The target is a glyoxalase from an unclassified Streptomyces.

Target sequence: MFVTLDDIRLTAPAGCGATLRTFYAELLGMREVTGPPVLAVRGGCWLTGEHGSAQLHLGIETPGPGTRTHPALRVRDIDALADRLRSHRAPVVWDDKHPGERRFYSLDPAGNRLEFLTPTD

Starting minibinder: GLEDLVFKLFQKLLQAANRKPPDEEAEKMIQELFRLVMELEDTDEDDEKAEKKLFKKAYKIMKKLIERYGEDVDDEEIRALFEEVEKLL

A model of the two together, with the target as the first chain:
Amino acid sequence: MFVTLDDIRLTAPAGCGATLRTFYAELLGMREVTGPPVLAVRGGCWLTGEHGSAQLHLGIETPGPGTRTHPALRVRDIDALADRLRSHRAPVVWDDKHPGERRFYSLDPAGNRLEFLTPTD
Amino acid sequence: GLEDLVFKLFQKLLQAANRKPPDEEAEKMIQELFRLVMELEDTDEDDEKAEKKLFKKAYKIMKKLIERYGEDVDDEEIRALFEEVEKLL
């Protein structure tokens, strides 16, 4: 039996505002898609990566207890993304402790932690 | 633990700052605070001296951000979280 990943949910205060849509759609290059109909009535938005490679749901929920769980997103041009994020108020912290990978951490405007990575070949 | 409380307080301060117009000084403090949070996660819990030094640095920055944004929204919640952090230092 194989389990298929449906989506990863992130918390957004008061729903999926313009700032969060700009961050994910314009800065990260994701596309907003129509979420499942039964969930659409609760608000928020669904986002997917290139060719549907990742699905994120920005939902209106009370945050759980302090969690460090976060999405990890593969990036083709990681330096360009880091520069774009820094120029748009997102903090960037590089993690160079893992040979064979380049990665950095950032935060979306709601404070959700994000990890971006690319293999080094 | 204290790391989780610091990150939760940091998230609240970030949200408050993002509801206000861009502020280059605050953005520098947020960048440094995020760096300190990530460094705390990489610090051995058995090295209490190094860990406490990092928490003190983060505390100073959080205090400045609270002075800057703590009067806007969620002030009572931000103060409560800050007091919990102070109690544990």

Every structure and binding outcome here is a computed prediction rather than a measurement.

Binder Glu27, on the second helix, rests against the target's Arg89 and forms a salt bridge with it. Before glutamate 27 to aspartate goes on the order sheet, is it predicted to hurt binding?

Result: No, it helps, and this design becomes the baseline. Asp27 keeps both interactions, while binder Gln31 gains contact with target Arg86. The shorter acid may let the helix settle closer.

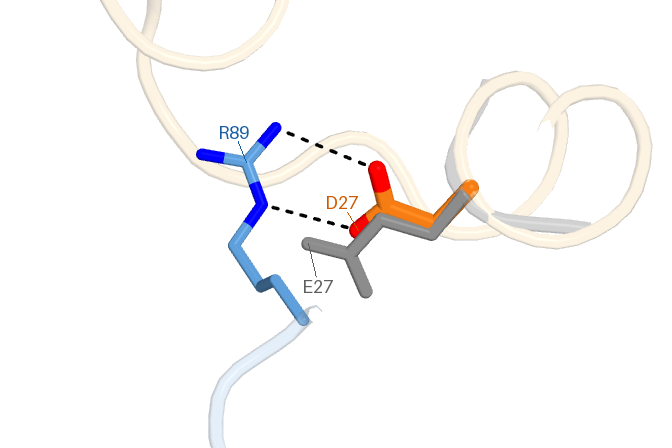
Glutamate 27 to aspartate beside target Arg89, with the old side chain gray, the new one orange and the target blue. Dashes in these pictures mark polar contacts in a single prediction; the text counts only contacts that most of the models share.

On the first helix, binder Gln11 touches target Gly111 and hydrogen-bonds to its backbone. Would glutamine 11 to arginine improve predicted binding?

Result: No, it's a lateral change, and the baseline stays. Arg11 still touches target Gly111 but bonds instead to Asn112 and the Ala110 backbone, apparently an even trade.

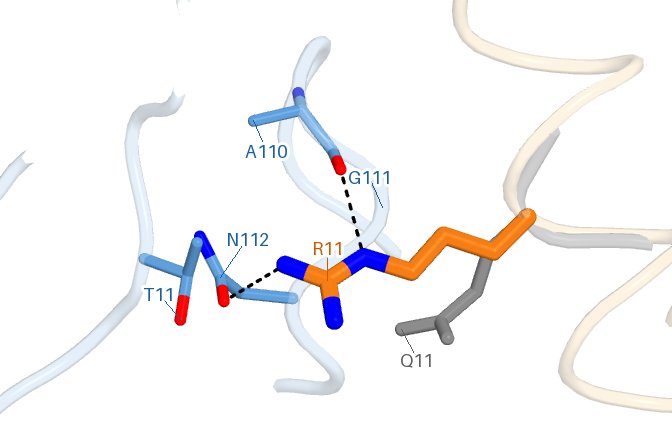
Glutamine 11 to arginine, with target Ala110, Gly111 and Asn112.

Binder Phe7 lies against target Leu107 and binder Pro22 against Arg89, while the binder's Asp4 and Asp23 graze Arg68 and Arg89 respectively. True or false: predictions favor combining aspartate 4 to asparagine, phenylalanine 7 to tyrosine, proline 22 to tyrosine and aspartate 23 to serine?

Result: False; predicted binding is about the same, so the baseline holds. Asn4 and Tyr7 hydrogen-bond to target Arg68 and Arg113 respectively, but binder Asp27 loses its salt bridge, which may cancel the gains.

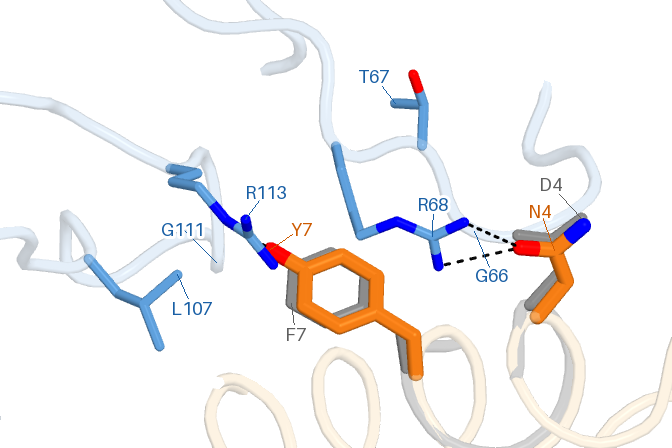
Phenylalanine 7 to tyrosine and aspartate 4 to asparagine, near target Arg68, Leu107 and Arg113.

On the second helix, binder Met38 covers target Val93 and Tyr105, and binder Glu41 pairs with target Arg113. Are methionine 38 to glutamine and glutamate 41 to arginine together expected to hurt binding?

Result: No, the pair is essentially neutral and is not kept. Arg41 puts a positive charge beside target Arg113 but hydrogen-bonds to His70 and the Arg68 backbone. Those bonds, plus new links from binder Gln38 and Glu3 to Arg113, may offset the lost pairing.

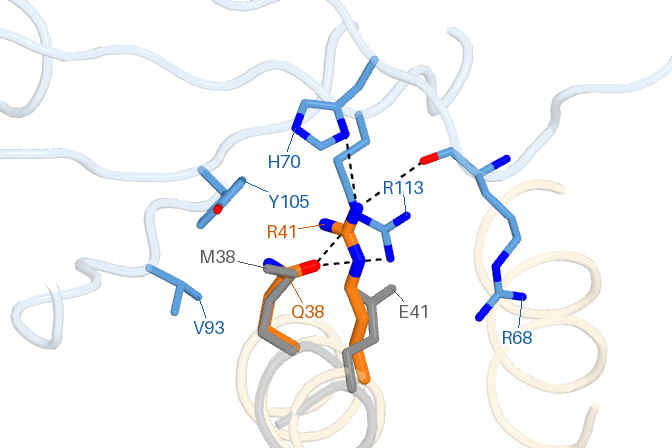
Glutamate 41 to arginine and methionine 38 to glutamine, with target Arg68, His70, Tyr105 and Arg113.

Binder Phe34 sits a helical turn from Met38, on a largely hydrophobic target patch of Pro91, Val93, Tyr105, Ser106 and Leu107. Would phenylalanine 34 to leucine with methionine 38 to glutamine improve on the baseline?

Result: No, it's a predicted setback. Leu34 reaches the same patch, but Gln38 loses target Val93. A smaller side chain beside a polar one probably covers this surface less well, though the trial cannot separate their effects.

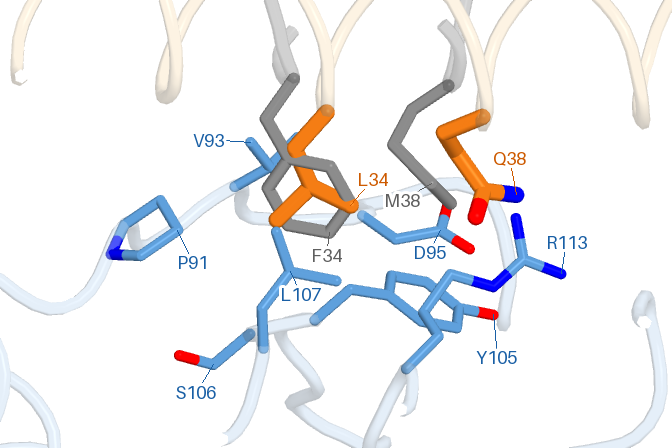
Phenylalanine 34 to leucine and methionine 38 to glutamine, over target Pro91, Val93, Tyr105 and Leu107.

The binder's Phe7, Gln11 and Pro22 meet target Leu107, Gly111 and Arg89 respectively, while its Lys8 has no lasting partner. True or false: phenylalanine 7 to arginine, lysine 8 to alanine, glutamine 11 to arginine and proline 22 to glutamate would together favor modelled binding?

Result: True, and all four enter the baseline. Arg11 forms a salt bridge with target Glu61 and hydrogen-bonds to Asn112 and the backbones of Thr11, Ala110 and Gly111. This network may outweigh placing binder Arg7 near the target's positive Arg68. Arg11 alone is neutral, however, so the credit belongs to the combination.

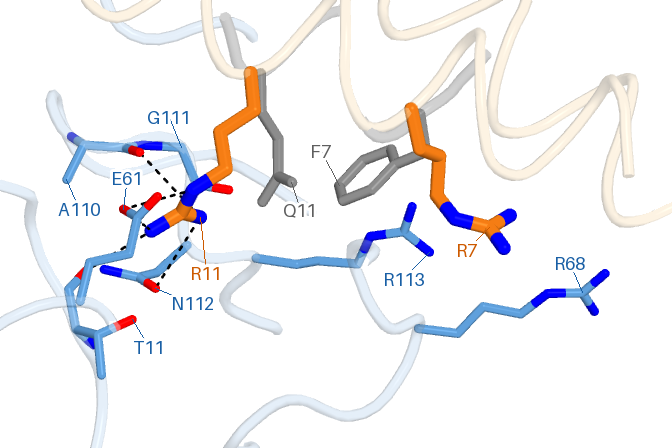
Glutamine 11 to arginine and phenylalanine 7 to arginine, with target Thr11, Glu61, Arg68 and Asn112.

In this baseline, binder Phe34 touches target Arg113 as well as the hydrophobic patch. Before ordering phenylalanine 34 to tyrosine, should we expect it to hurt binding?

Result: Yes, predicted binding suffers. Tyr34 keeps the patch and hydrogen-bonds to target Arg113, but binder Arg11 loses target Glu61 and Thr11. Accommodating the hydroxyl may shift the binder enough to disturb its other helix.

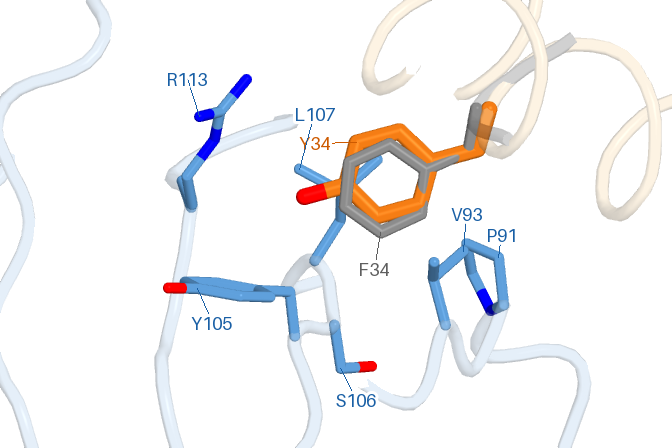
Phenylalanine 34 to tyrosine, among target Val93, Tyr105, Leu107 and Arg113.

Binder Ile30, on the second helix, only brushes target Pro91. Would swapping the baseline for the isoleucine 30 to valine variant improve our hit?

Result: No, the prediction is a sideways move, and the baseline stands. Val30 brushes the same proline, suggesting that the missing methyl group contributes little.

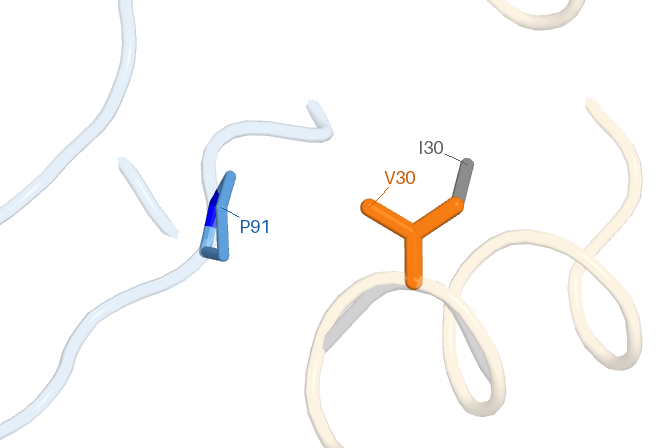
Isoleucine 30 to valine, next to target Pro91.

Binder Glu3 pairs with target Arg68, and the backbone of binder Ala17 bonds to target Arg89. The binder's Lys12 and Ile30 make little or no contact. True or false: predictions favor glutamate 3 to threonine, lysine 12 to histidine, alanine 17 to valine and isoleucine 30 to leucine as a set?

Result: False; the set is predicted to weaken binding. Val17 preserves the backbone bond, but Thr3 lets go of target Arg68, and binder Arg11 loses target Glu61. The lost salt bridges are a plausible cause.

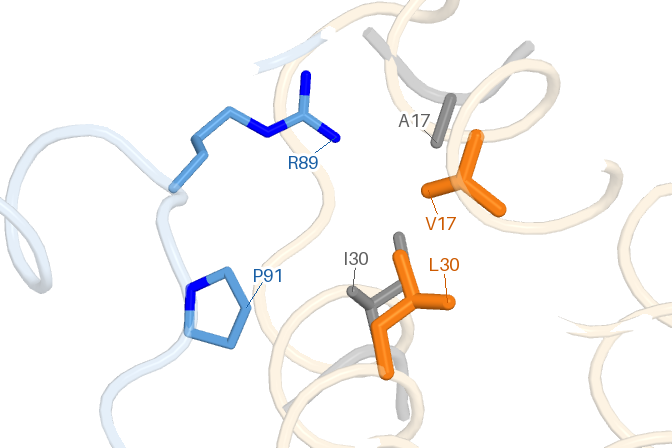
Alanine 17 to valine and isoleucine 30 to leucine, with target Arg89 and Pro91.

Binder Gln15 hydrogen-bonds to target Glu61 and the Ala110 backbone, and binder Gln31 to the target's Val92 backbone. The binder's Glu22 and Ile30 lie by target Arg89 and Pro91. Would it hurt to order glutamine 15 to histidine, glutamate 22 to methionine, isoleucine 30 to valine and glutamine 31 to histidine together?

Result: Yes, predicted binding suffers badly. Those glutamine bonds all disappear, although His31 finds the target's Arg89 backbone. Since Val30 is harmless alone, a reasonable guess is that the rigid histidine rings cannot reproduce the glutamines' bonding geometry.

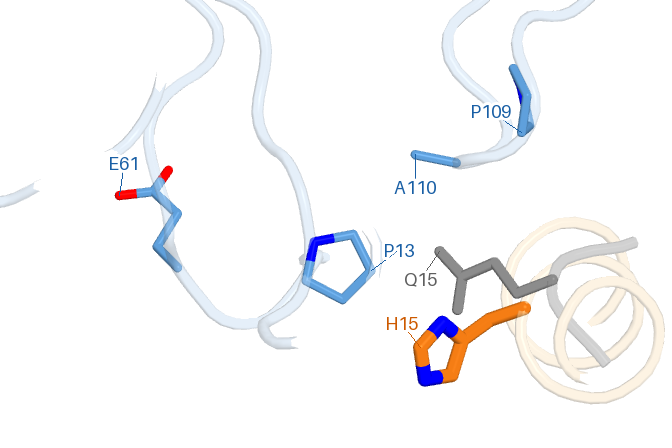
Glutamine 15 to histidine, near target Pro13, Glu61 and Ala110.

The binder's Glu3, Asp27 and Asp42 form salt bridges with target Arg68, Arg89 and Lys97 respectively, and its Arg7 sits near Arg68. Would glutamate 3 to aspartate, arginine 7 to serine, aspartate 27 to asparagine and aspartate 42 to asparagine improve on the baseline?

Result: No, it's a large predicted setback. All of those bridges vanish, as does the one from binder Arg11 to target Glu61. The asparagines lack charge and Asp3 may lack reach, suggesting that these pairings matter collectively.

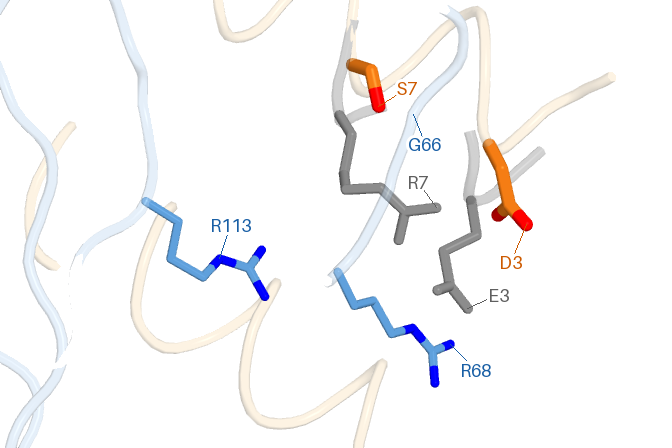
Arginine 7 to serine and glutamate 3 to aspartate, with target Gly66, Arg68 and Arg113.

Binder Val37 skims target Arg113, while binder Glu41 pairs with that arginine and leans on target Arg68. True or false: valine 37 to isoleucine with glutamate 41 to leucine would favor binding in the model?

Result: False; the prediction is far worse. The binder cannot be placed reliably, so there are no contacts to explain the drop. Putting a hydrocarbon between target arginines may contribute.

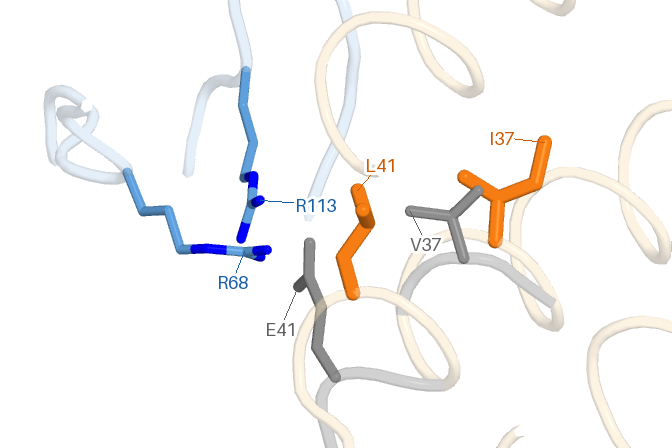
Glutamate 41 to leucine and valine 37 to isoleucine, with target Arg68 and Arg113.

Binder Leu14 rests on target Leu107, and binder Gln31 meets target Pro91 and the Val92 backbone. Before leucine 14 to tyrosine and glutamine 31 to glutamate join the order, are they expected to hurt binding?

Result: No, they are essentially neutral, leaving the baseline unchanged. Tyr14 bonds to the target backbone at Leu107 and Asp108, and Glu31 adds a salt bridge to target Arg86. Binder Arg11 meanwhile loses much of its network, perhaps erasing the benefit.

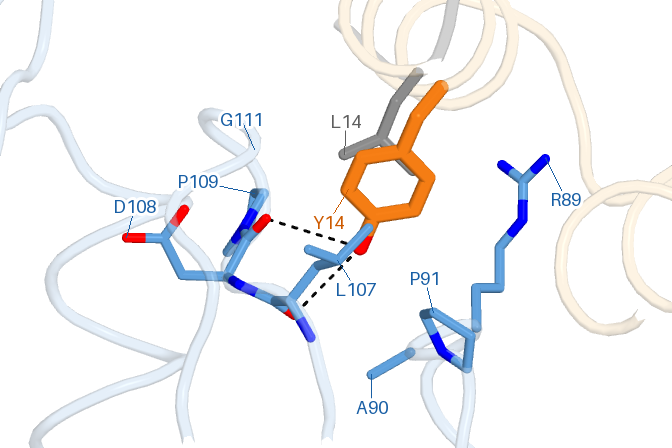
Leucine 14 to tyrosine, among target Pro91, Leu107, Asp108 and Pro109.

Besides making its hydrogen bonds, binder Gln15 touches target Pro13 and Ala110, while binder Met38 covers target Val93 and Tyr105. Would glutamine 15 to isoleucine with methionine 38 to leucine improve our hit?

Result: Yes, it's a predicted improvement and the new baseline. Ile15 nestles against target Pro63 and Ala110, and Leu38 keeps methionine's partners. Binder Glu41 takes over from Glu3 in pairing with target Arg68. Better nonpolar fit may explain the pair's gain, which comes even though binder Arg11 loses target Glu61, so that bridge appears dispensable.

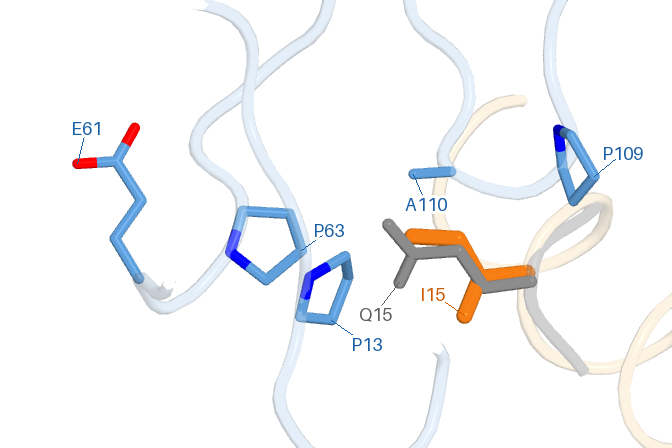
Glutamine 15 to isoleucine, with target Pro13, Glu61, Pro63 and Ala110.

Binder Glu41 now bridges target Arg68 and Arg113. The binder's Arg7 touches target Gly66 and Arg68, its Ile15 Pro63 and Ala110, and its Glu22 Arg89. True or false: predictions favor combining arginine 7 to glutamine, isoleucine 15 to alanine, glutamate 22 to alanine and glutamate 41 to methionine?

Result: False; predicted binding falls sharply. Ala15 scarcely reaches the target, and Met41 touches both target arginines without balancing their charge. Lost packing and lost attraction could both contribute.

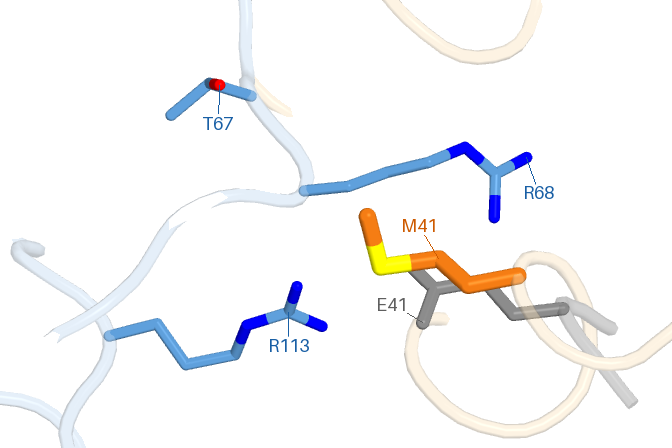
Glutamate 41 to methionine, beside target Thr67, Arg68 and Arg113.

Binder Glu41 remains paired with both target arginines in the baseline. Is the single substitution glutamate 41 to lysine expected to hurt binding?

Result: Yes, predicted binding suffers greatly. Lys41 loses the salt bridges and brings a like charge close to target Arg113. Charge may not be the whole story, since arginine here is tolerated alongside binder Gln38 in an earlier baseline. That variant makes compensating hydrogen bonds, which lysine lacks.

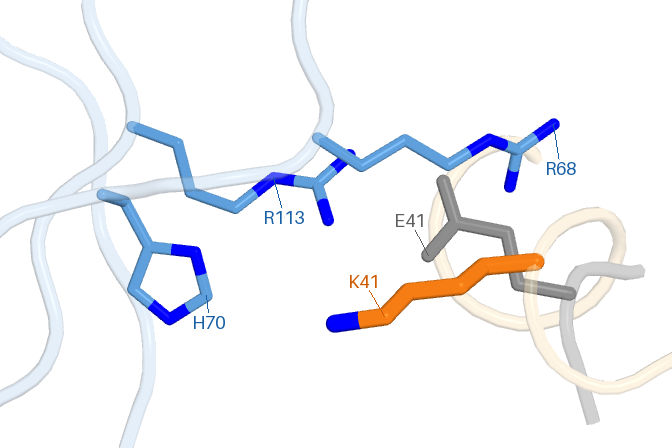
Glutamate 41 to lysine, with target Arg68, His70 and Arg113.

Binder Leu14 contacts target Leu107 and Pro109, and binder Ile15 target Pro63 and Ala110. The binder's Phe34 covers the hydrophobic patch, and its Glu41 holds both arginines. Would leucine 14 to phenylalanine, isoleucine 15 to glutamine, phenylalanine 34 to tryptophan and glutamate 41 to aspartate improve on the baseline?

Result: No, it's a major predicted setback. The bigger rings touch more of the target, but Gln15 loses target Pro63, and Asp41 keeps a salt bridge only to target Arg113. Crowding or the acid's shorter reach may be responsible, though no substitution is isolated.

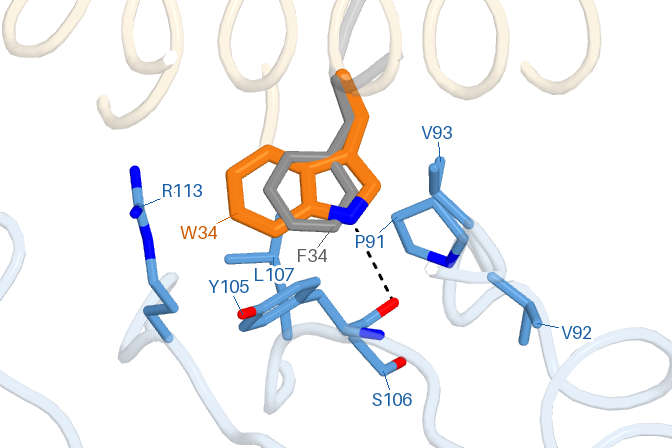
Phenylalanine 34 to tryptophan, over target Pro91, Val93, Tyr105 and Leu107.

The best design overall is therefore the baseline carrying Arg7, Ala8, Arg11, Ile15, Glu22, Asp27 and Leu38. It is predicted to bind far better than the starting design, with a confidently modelled interface.

Final sequence: GLEDLVRALFRKLLIAANRKPEDEEADKMIQELFRLVLELEDTDEDDEKAEKKLFKKAYKIMKKLIERYGEDVDDEEIRALFEEVEKLL

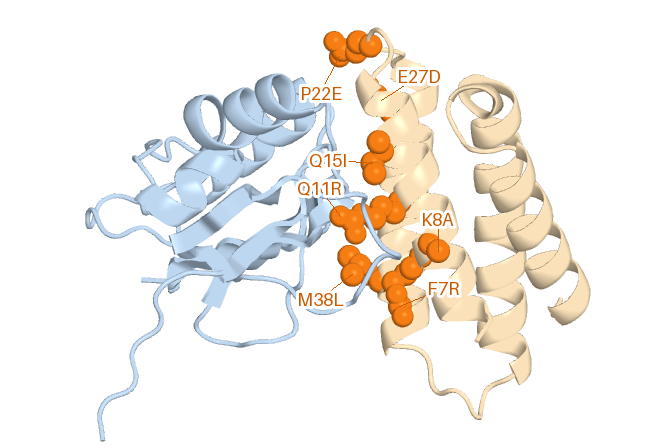
The final complex, with the target pale blue, the binder pale orange and side chains that differ from the start as orange spheres.

Against this target, the predictions favor a hydrophobic center of moderate bulk. The binder's Phe34 and Leu38 cover the target surface around Val93 and Tyr105, its Phe10 and Leu14 meet Leu107, and its Ile15 reaches Pro63 and Ala110. Phenylalanine is preferred at binder position 34: tyrosine does worse alone, and leucine and tryptophan appear only in losing combinations.

Around that center, they favor acids facing the target's positive residues: binder Asp27 for Arg89, binder Asp42 for Lys97, and especially binder Glu41 for Arg68 and Arg113. Long polar side chains at binder positions 11 and 31, here arginine and glutamine, supply hydrogen bonds to exposed target backbone.

The predictions argue against neutralizing several of those acids together, putting lysine or a nonpolar residue at binder position 41, or using histidines at both 15 and 31. Larger side chains that add contacts do not reliably improve predicted binding, so each gain needs weighing against what the rest of the interface gives up.